The target was a bacterial HigA family addiction module antidote protein, possibly a single domain of it: MTHHKLPPIYPGEILKEEFLDPMGITPYRLAKDIGVPQIHISQILHGKRSITPITAIRLGLYFGNSPQFWMNLQTDYELEILEDKAEQEGKKASIKVTRPDGNVVTFGGNMPRGEETEPMASGVG

The starting binder was an antibody Fv with a heavy and a light chain: VH: EVQLVESGGGLVQPGGSLRLSCAASGFTVDDYFMHWVRKAPGKGLEWVARIYAKSGTTRYADSVKGRFTISADTSKNTAYLQMNSLRAEDTAVYYCSRLILNEPHGLDYWGQGTLVTVSS VL: DIQMTQSPSSLSASVGDRVTITCRASQDIYFFVAWYQEKPGKAPKLLIYSATSLQSGVPSRFSGSRSGTDFTLTISSLQPEDFATYYCQQFFVGGSTFGQGTKVEIK

A model of the two together, with the target as the first chain:
Amino acid sequence: MTHHKLPPIYPGEILKEEFLDPMGITPYRLAKDIGVPQIHISQILHGKRSITPITAIRLGLYFGNSPQFWMNLQTDYELEILEDKAEQEGKKASIKVTRPDGNVVTFGGNMPRGEETEPMASGVG
Amino acid sequence: EVQLVESGGGLVQPGGSLRLSCAASGFTVDDYFMHWVRKAPGKGLEWVARIYAKSGTTRYADSVKGRFTISADTSKNTAYLQMNSLRAEDTAVYYCSRLILNEPHGLDYWGQGTLVTVSS
Amino acid sequence: DIQMTQSPSSLSASVGDRVTITCRASQDIYFFVAWYQEKPGKAPKLLIYSATSLQSGVPSRFSGSRSGTDFTLTISSLQPEDFATYYCQQFFVGGSTFGQGTKVEIK
Repeated sequence: MTHHKLPPIYPGEILKEEFLDPMGITPYRLAKDIGVPQIHISQILHGKRSITPITAIRLGLYFGNSPQFWMNLQTDYELEILEDKAEQEGKKASIKVTRPDGNVVTFGGNMPRGEETEPMASGVG
Repeated sequence: EVQLVESGGGLVQPGGSLRLSCAASGFTVDDYFMHWVRKAPGKGLEWVARIYAKSGTTRYADSVKGRFTISADTSKNTAYLQMNSLRAEDTAVYYCSRLILNEPHGLDYWGQGTLVTVSS
Repeated sequence: DIQMTQSPSSLSASVGDRVTITCRASQDIYFFVAWYQEKPGKAPKLLIYSATSLQSGVPSRFSGSRSGTDFTLTISSLQPEDFATYYCQQFFVGGSTFGQGTKVEIK
């Protein structure tokens, strides 16, 4: 039932710890070789900038892995940040959506749950 | 064809030393992370160490840190594990392996293993 | 250190059974998990890499999945050659660790 998420690891940390440092590649050399501004690499490495699809393509070409590897890292990070925020801040950070059948479902906490409501005609809006 | 061949295992007394070799063919050791993994009798797999030969960067399991040294000789296309201050619990079959390049979360080729026995 | 808690430690199954083996990581490790098959006297064989990707040459009855920090290896229809010991391995920052292993035995 209870699932305590550890702090999300931003993609720049993976880039640094699993690629740059072990391979002896400096952030300057990476930026130069893949053709992006050095400030963008620095920001990615410090968790200040997202990996965009075009950057994911450039990183994939450089390291020989798929752009999807990098996009998965970024997507997982962003979703986990939102899950942690909703868990820590409760209703203030939760997201509610009404399905086509009128059921309300909530993202946040340990388990997505719809609020069971009887379908009701809303006023003509 | 990718092959990894371990050698250098044998019988050694506690406190002794051995050097294991992992000769690679069918790929260049420089291009890959190389790993050592061991399996003690009656126990599961235990990761030991990794190296990226091009940079010399290494990582070690806590159980061997300070006693074992992983290295590579790119001219011989060979990785090594220098094992010092050996203990009875280091008795195991030692495998070398390489990490997948494209999605680096799997050891795709393994050698046959070499047995190290630490016994008085 | 990241712990990989593998369960069960052993199981008995018949040919044709669906077999499920689980590893739980002590922290979020994203998809940085591999699964291996080990038979007596032989080196381990990679089955699944990056949590869900089937290694070349591995039968499609093997699959991997991830839900948060829970990772699962499934054999959809157990074959005689699948009686072996299975391990998960994590590849996250600070090193690597294996689960304790699951021995799959003939019933």

The site lay mainly on helices, where hydrophobic I14, F19, P22, M23, F69 and L73 mixed with acidic E17, E18, D76 and E80, beside a loop bearing I9. The heavy chain covered the region from F19 to M23, while the light chain reached I9, I14 and L73. Antibody residues are labelled heavy or light and numbered sequentially along each chain; all others belong to the target.

All structures and binding outcomes here were computed, not measured. Each candidate was built from and compared with the template, the best design up to that point.

The first candidate combined heavy F33Q and heavy T57K. Heavy F33 had rested against P22 and M23, and heavy T57 had touched P22 and hydrogen-bonded to its backbone. In the model, the pair appeared to impair binding and was dropped. No reliable placement emerged, but glutamine may have been a poor substitute for a ring on this nonpolar patch.

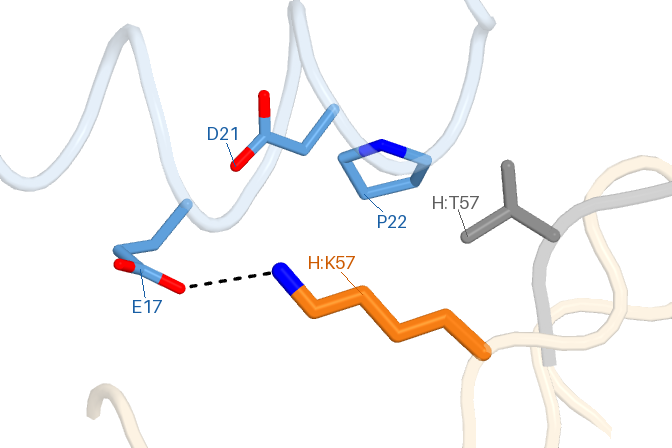
Heavy T57K near E17, D21 and P22, with the old side chain in gray, the new one in orange and target residues in blue. Here and below, any dashes link polar atoms that lie close in one sampled model; the text counts only contacts that most of the models share.

Heavy F33Y came next, with light F32N. Besides the heavy ring on P22 and M23, this changed a light-chain ring lying against I14, E18, F69 and L73. The variant looked like a much worse predicted binder than the template, and its position on the target was uncertain. A small polar asparagine would plausibly leave that largely hydrophobic surface poorly covered, though the tyrosine could also have contributed.

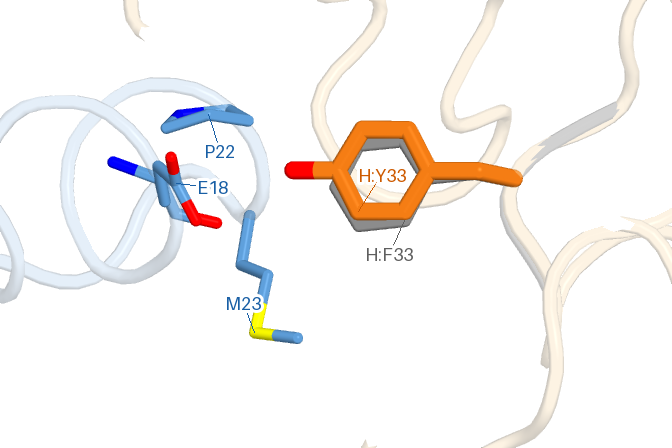
Heavy F33Y near E18, P22 and M23, with the variant laid onto the template's pose.

Heavy F33L was then paired with light F92Y, which added a hydroxyl to the ring touching I9 and I14. Relative to the template, this candidate was predicted to bind far worse. It could not be placed reliably, leaving open whether the cost lay in losing the heavy ring or in bringing a polar group up to the isoleucines.

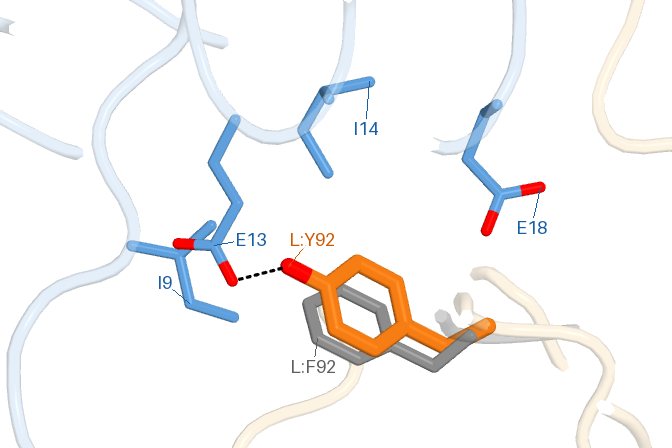
Light F92Y beside I9, E13, I14 and E18.

Heavy T57W and light V93I enlarged the threonine bonded to the P22 backbone and a valine that touched E17. Modelled together, they appeared to enhance binding, and the candidate became the template. The tryptophan gave up the hydrogen bond but lay against P22, while the isoleucine reached E13 and I14 as well as E17. Elsewhere, heavy R50 gained a salt bridge to E18 and light D28 came against E80. Broader nonpolar contact probably helped, since proline sits well against aromatic rings and even glutamate offers a carbon stem.

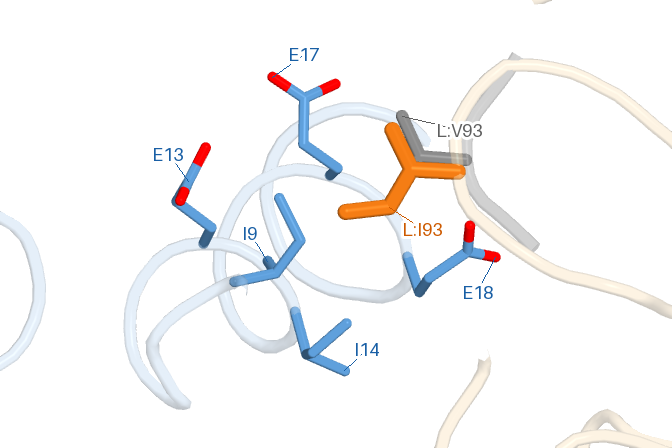
Light V93I among I9, E13, I14, E17 and E18.

Heavy N102R and heavy E103G changed neighbours in CDR-H3. The asparagine had touched G64 and N65 and hydrogen-bonded to the G64 backbone, while the glutamate only grazed N65, S66 and F69. This variant looked far weaker than the template in the prediction and was set aside. With no dependable structure to inspect, one possibility was that glycine made the loop too flexible.

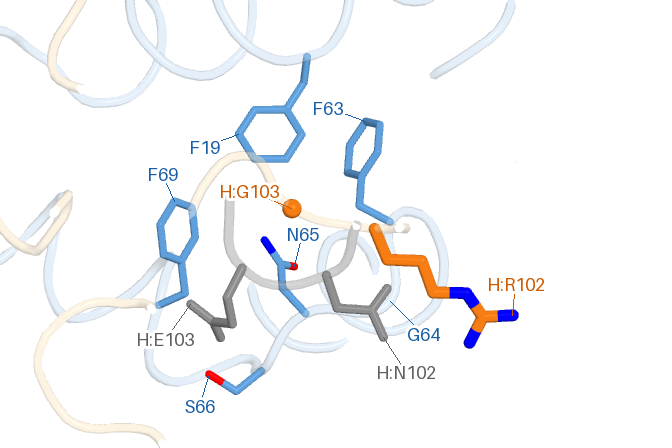
Heavy N102R and E103G near F19, F63, G64, N65, S66 and F69.

The next candidate carried heavy R59L, light F31W and light F32I. Heavy R59 had no consistent partner, but light F31 lay against F69, N72 and L73, and light F32 against I14 and L73. Compared with the template, its expected binding was much worse, and no clear binding arrangement was found. Both light-chain replacements were hydrophobic, hinting that shape mattered as well as greasiness.

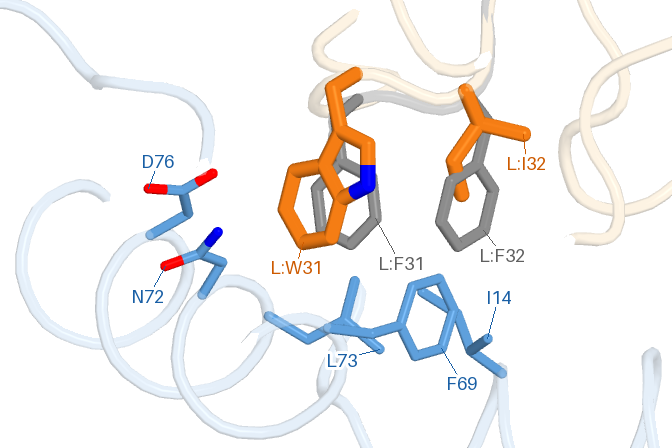
Light F31W and F32I near I14, F69, N72, L73 and D76.

Heavy F33Y was tried with light F31M, altering the ring on P22 and the ring on F69, N72 and L73. The modelled effect was a large loss of binding, again without a trustworthy placement. Flexible methionine may have been unable to reproduce a flat ring's fit, although the added heavy-chain hydroxyl was also a suspect.

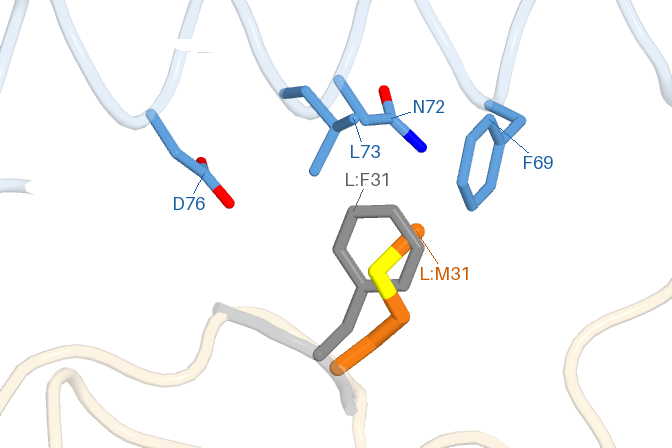
Light F31M beside F69, N72, L73 and D76.

Heavy Y52M and light F32I replaced a tyrosine covering P22 and M23 and the phenylalanine against I14 and L73. The variant looked like a far poorer predicted binder, so the template stood. Its contacts could not be established, but removing an aromatic ring from each chain may have loosened both sides of the interface.

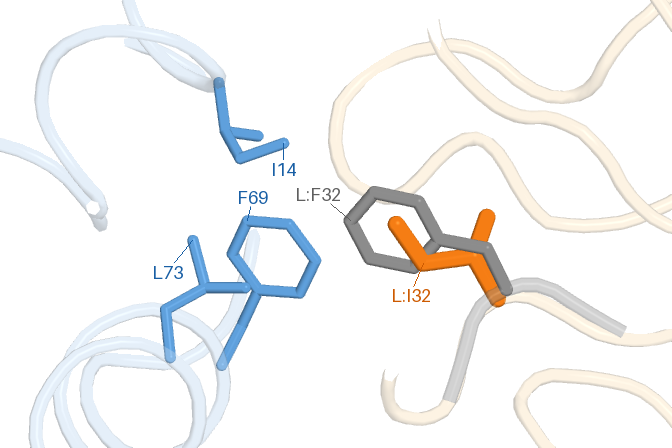
Light F32I near I14, F69 and L73, with the variant laid onto the template's pose.

Heavy L101F, heavy N102R and light F92I were then combined. Heavy L101 had made no lasting contact, heavy N102 had held the G64 backbone, and light F92 touched I9. Relative to the template, this candidate was predicted to bind far better, and it took over.

The new heavy F101 lay against I14, E18, F19 and F69, probably filling space that leucine had left unused. Heavy R102 touched F19 and N65, hydrogen-bonded to the F63 backbone and made a backbone hydrogen bond to N65. Light I92 met both I9 and I14. Heavy W57 also reached D21 and heavy R59 formed a salt bridge with E17, while heavy H105 left F69. No single mutation could be credited, but the arginine was evidently acceptable in this company, with heavy E103 retained.

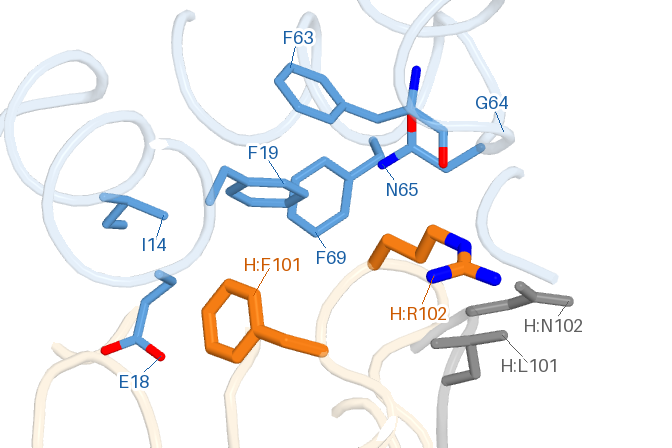
Heavy N102R and L101F near I14, E18, F19, F63, G64, N65 and F69, with the old binder laid onto the new pose.

Light D28A and light G94K followed. The aspartate had sat against the similarly charged E80, and the glycine had made a backbone hydrogen bond to E18. In the model, these mutations appeared to improve binding, and both entered the template. Alanine kept the E80 contact without the negative charge, lysine preserved the backbone bond and added contact with E17, and light Y30 gained contact with L73. Relieving repulsion and adding positive charge near an acidic surface were both plausible contributions.

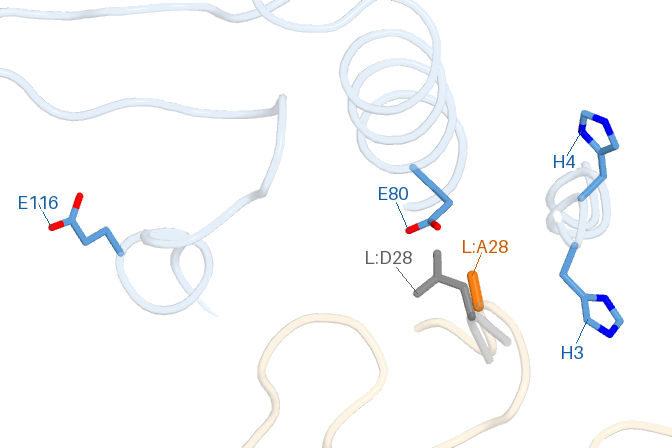
Light D28A with the target's H3, H4, E80 and E116.

Heavy Y52V and light I93K replaced the ring on P22 and M23 and an isoleucine now touching I9, E13, I14, E17 and E18. The variant looked like a weaker predicted binder and was not kept. The lysine formed salt bridges with E13 and E17 but lost I14, and the valine only brushed P22. As the antibody moved, heavy R59 lost its bridge to E17, heavy F101 left F19 and heavy R102 left N65. The new charge pairs apparently did not repay these losses.

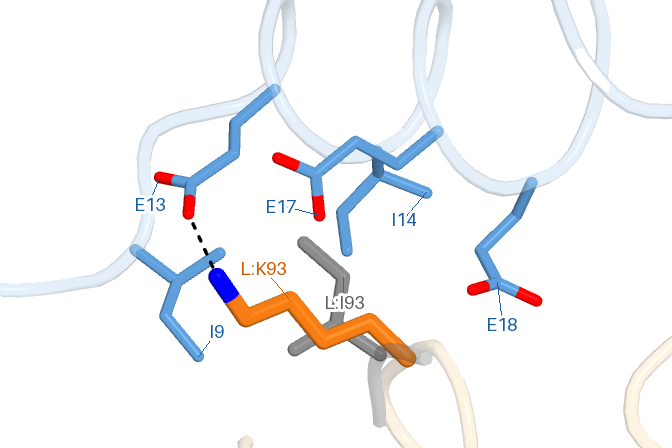
Light I93K among I9, E13, I14, E17 and E18.

Light S53R changed a serine with no regular target contact, while light I93V shortened that same isoleucine. Against the template, the pair was expected to bind worse. The arginine found no stable partner, the valine kept I9, I14 and E17 but lost E13 and E18, and the binder shifted. The shorter side chain was the likelier cause, although an indirect effect of the arginine remained possible.

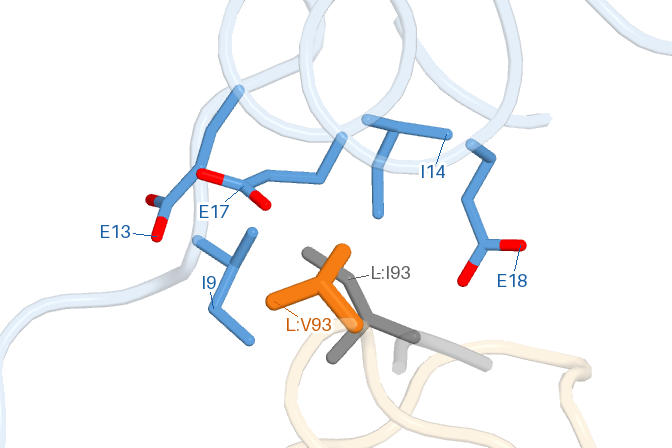
Light I93V among I9, E13, I14, E17 and E18.

Heavy Y52W, light A28Y and light F32Y enlarged the residues touching, respectively, P22 and M23, E80, and the patch of I14, F69 and L73. Their modelled effect was to weaken binding. Light Y28 added P8, and light Q27 and Y30 picked up L6 and I14. However, the tryptophan lost M23, light Y32 lost L73, heavy R102 left N65, and light K94 lost its backbone bond to E18. The extra bulk may have nudged the antibody out of its fit.

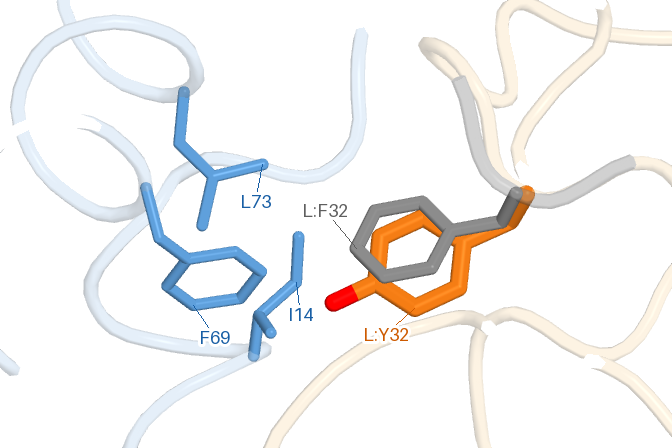
Light F32Y beside I14, F69 and L73.

Heavy F101L, heavy R102F and light A28K altered the ring on I14, E18 and F19, the arginine on N65 and the alanine on E80. This variant looked worse than the template in predicted binding. In a shifted arrangement, heavy F102 touched F19, M23 and N65, and light K28 formed a salt bridge to E80 while approaching the target's positive K5. Leucine again made no lasting contact, supporting the inference that heavy position 101 benefited from phenylalanine.

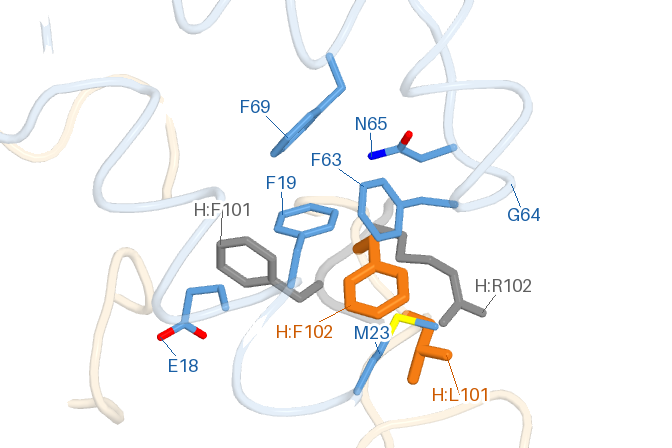
Heavy R102F and F101L near E18, F19, M23, F63, G64, N65 and F69.

Heavy F101W, heavy P104I and light I93V changed that same ring, a proline resting on F69 and the isoleucine spanning I9 to E18. Relative to the template, the candidate was predicted to bind less well. Heavy I104 kept F69, but the tryptophan retained only F19, the valine retained only I9 and I14, and heavy R102 left N65. One side chain was perhaps too large for its space and another too small.

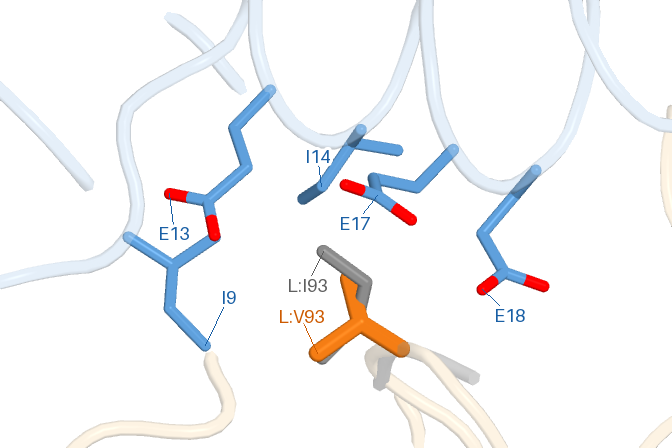
Light I93V with I9, E13, I14, E17 and E18 around it.

Heavy Y52M was paired with light F31R, replacing the rings on P22 and M23 and on F69, N72 and L73. In the model, binding appeared severely impaired. The methionine held only P22, and the arginine merely skimmed N72. The antibody moved, bringing heavy E103 against F69 and taking heavy R102 off N65. A charged side chain probably suited the F69 and L73 surface poorly, despite the acidic D76 nearby.

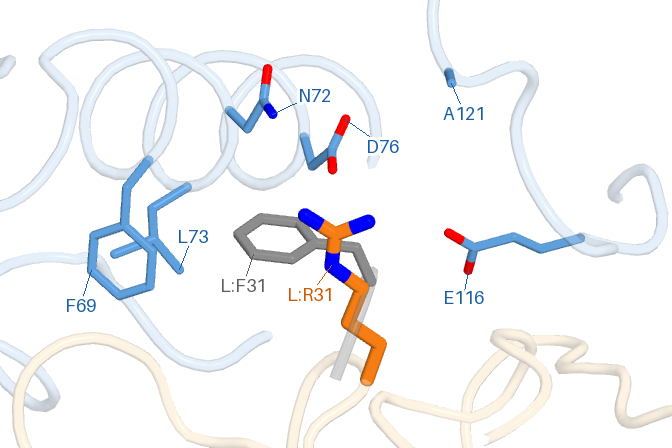
Light F31R with the target's F69, N72, L73, D76, E116 and A121.

Heavy P104I and light I92M replaced the proline on F69 and the isoleucine on I9 and I14. The variant looked like a poorer predicted binder, and the template was retained. Heavy I104 added E18 and F19, and heavy R102 reached M23, but the methionine lost I14. With the binder repositioned, heavy F101 left F19, light Y30 left I9 and light K94 lost contact with E17. Proline may have helped hold the loop in shape, so that local gains cost contacts elsewhere.

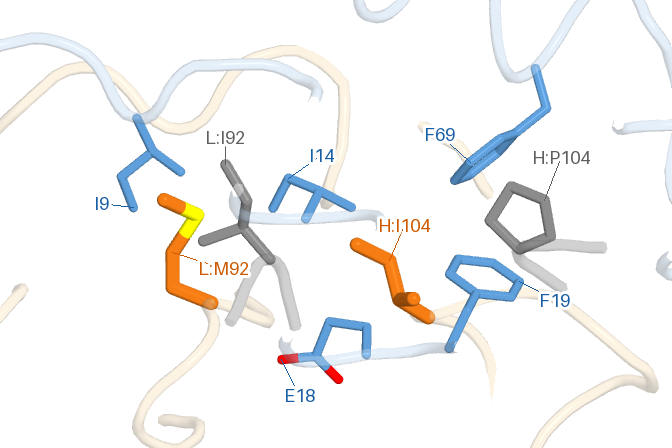
Heavy P104I and light I92M near I9, I14, E18, F19 and F69, with the old binder laid onto the new pose.

The best design overall carried heavy T57W, L101F and N102R with light D28A, F92I, V93I and G94K. It was predicted to bind far better than the start, with a confidently modelled interface: VH: EVQLVESGGGLVQPGGSLRLSCAASGFTVDDYFMHWVRKAPGKGLEWVARIYAKSGWTRYADSVKGRFTISADTSKNTAYLQMNSLRAEDTAVYYCSRLIFREPHGLDYWGQGTLVTVSS VL: DIQMTQSPSSLSASVGDRVTITCRASQAIYFFVAWYQEKPGKAPKLLIYSATSLQSGVPSRFSGSRSGTDFTLTISSLQPEDFATYYCQQFIIKGSTFGQGTKVEIK

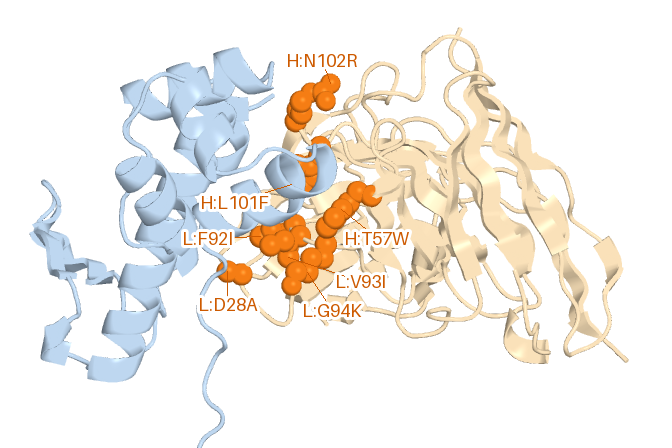
The final complex, with the target in pale blue, the binder in pale orange and side chains that differ from the start as orange spheres.

The predictions favored closely fitted nonpolar side chains across this site, though mutations always came in groups and individual preferences remain inferences. Phenylalanines at light 31, light 32 and heavy 101 covered I14, F19, F69 and L73, supported by heavy P104 on F69. Heavy F33, Y52 and W57 gathered around P22, with the tyrosine also covering M23. Isoleucines at light 92 and 93 suited I9 and I14, and light Y30 lay along L73, D76 and Y77 while hydrogen-bonding to the I9 backbone.

Around that core, the models favored positive residues facing the acids: heavy R50 at E18, heavy R59 and light K94 at E17, and light R66 at D76. Small, neutral light A28 suited E80, heavy R102 sat against N65, and heavy S55 bonded to the P22 backbone. The predictions argued against a negative charge beside E80, against shrinking, enlarging or adding polarity to the well-fitted rings, and against trading hydrophobic contact for a new salt bridge.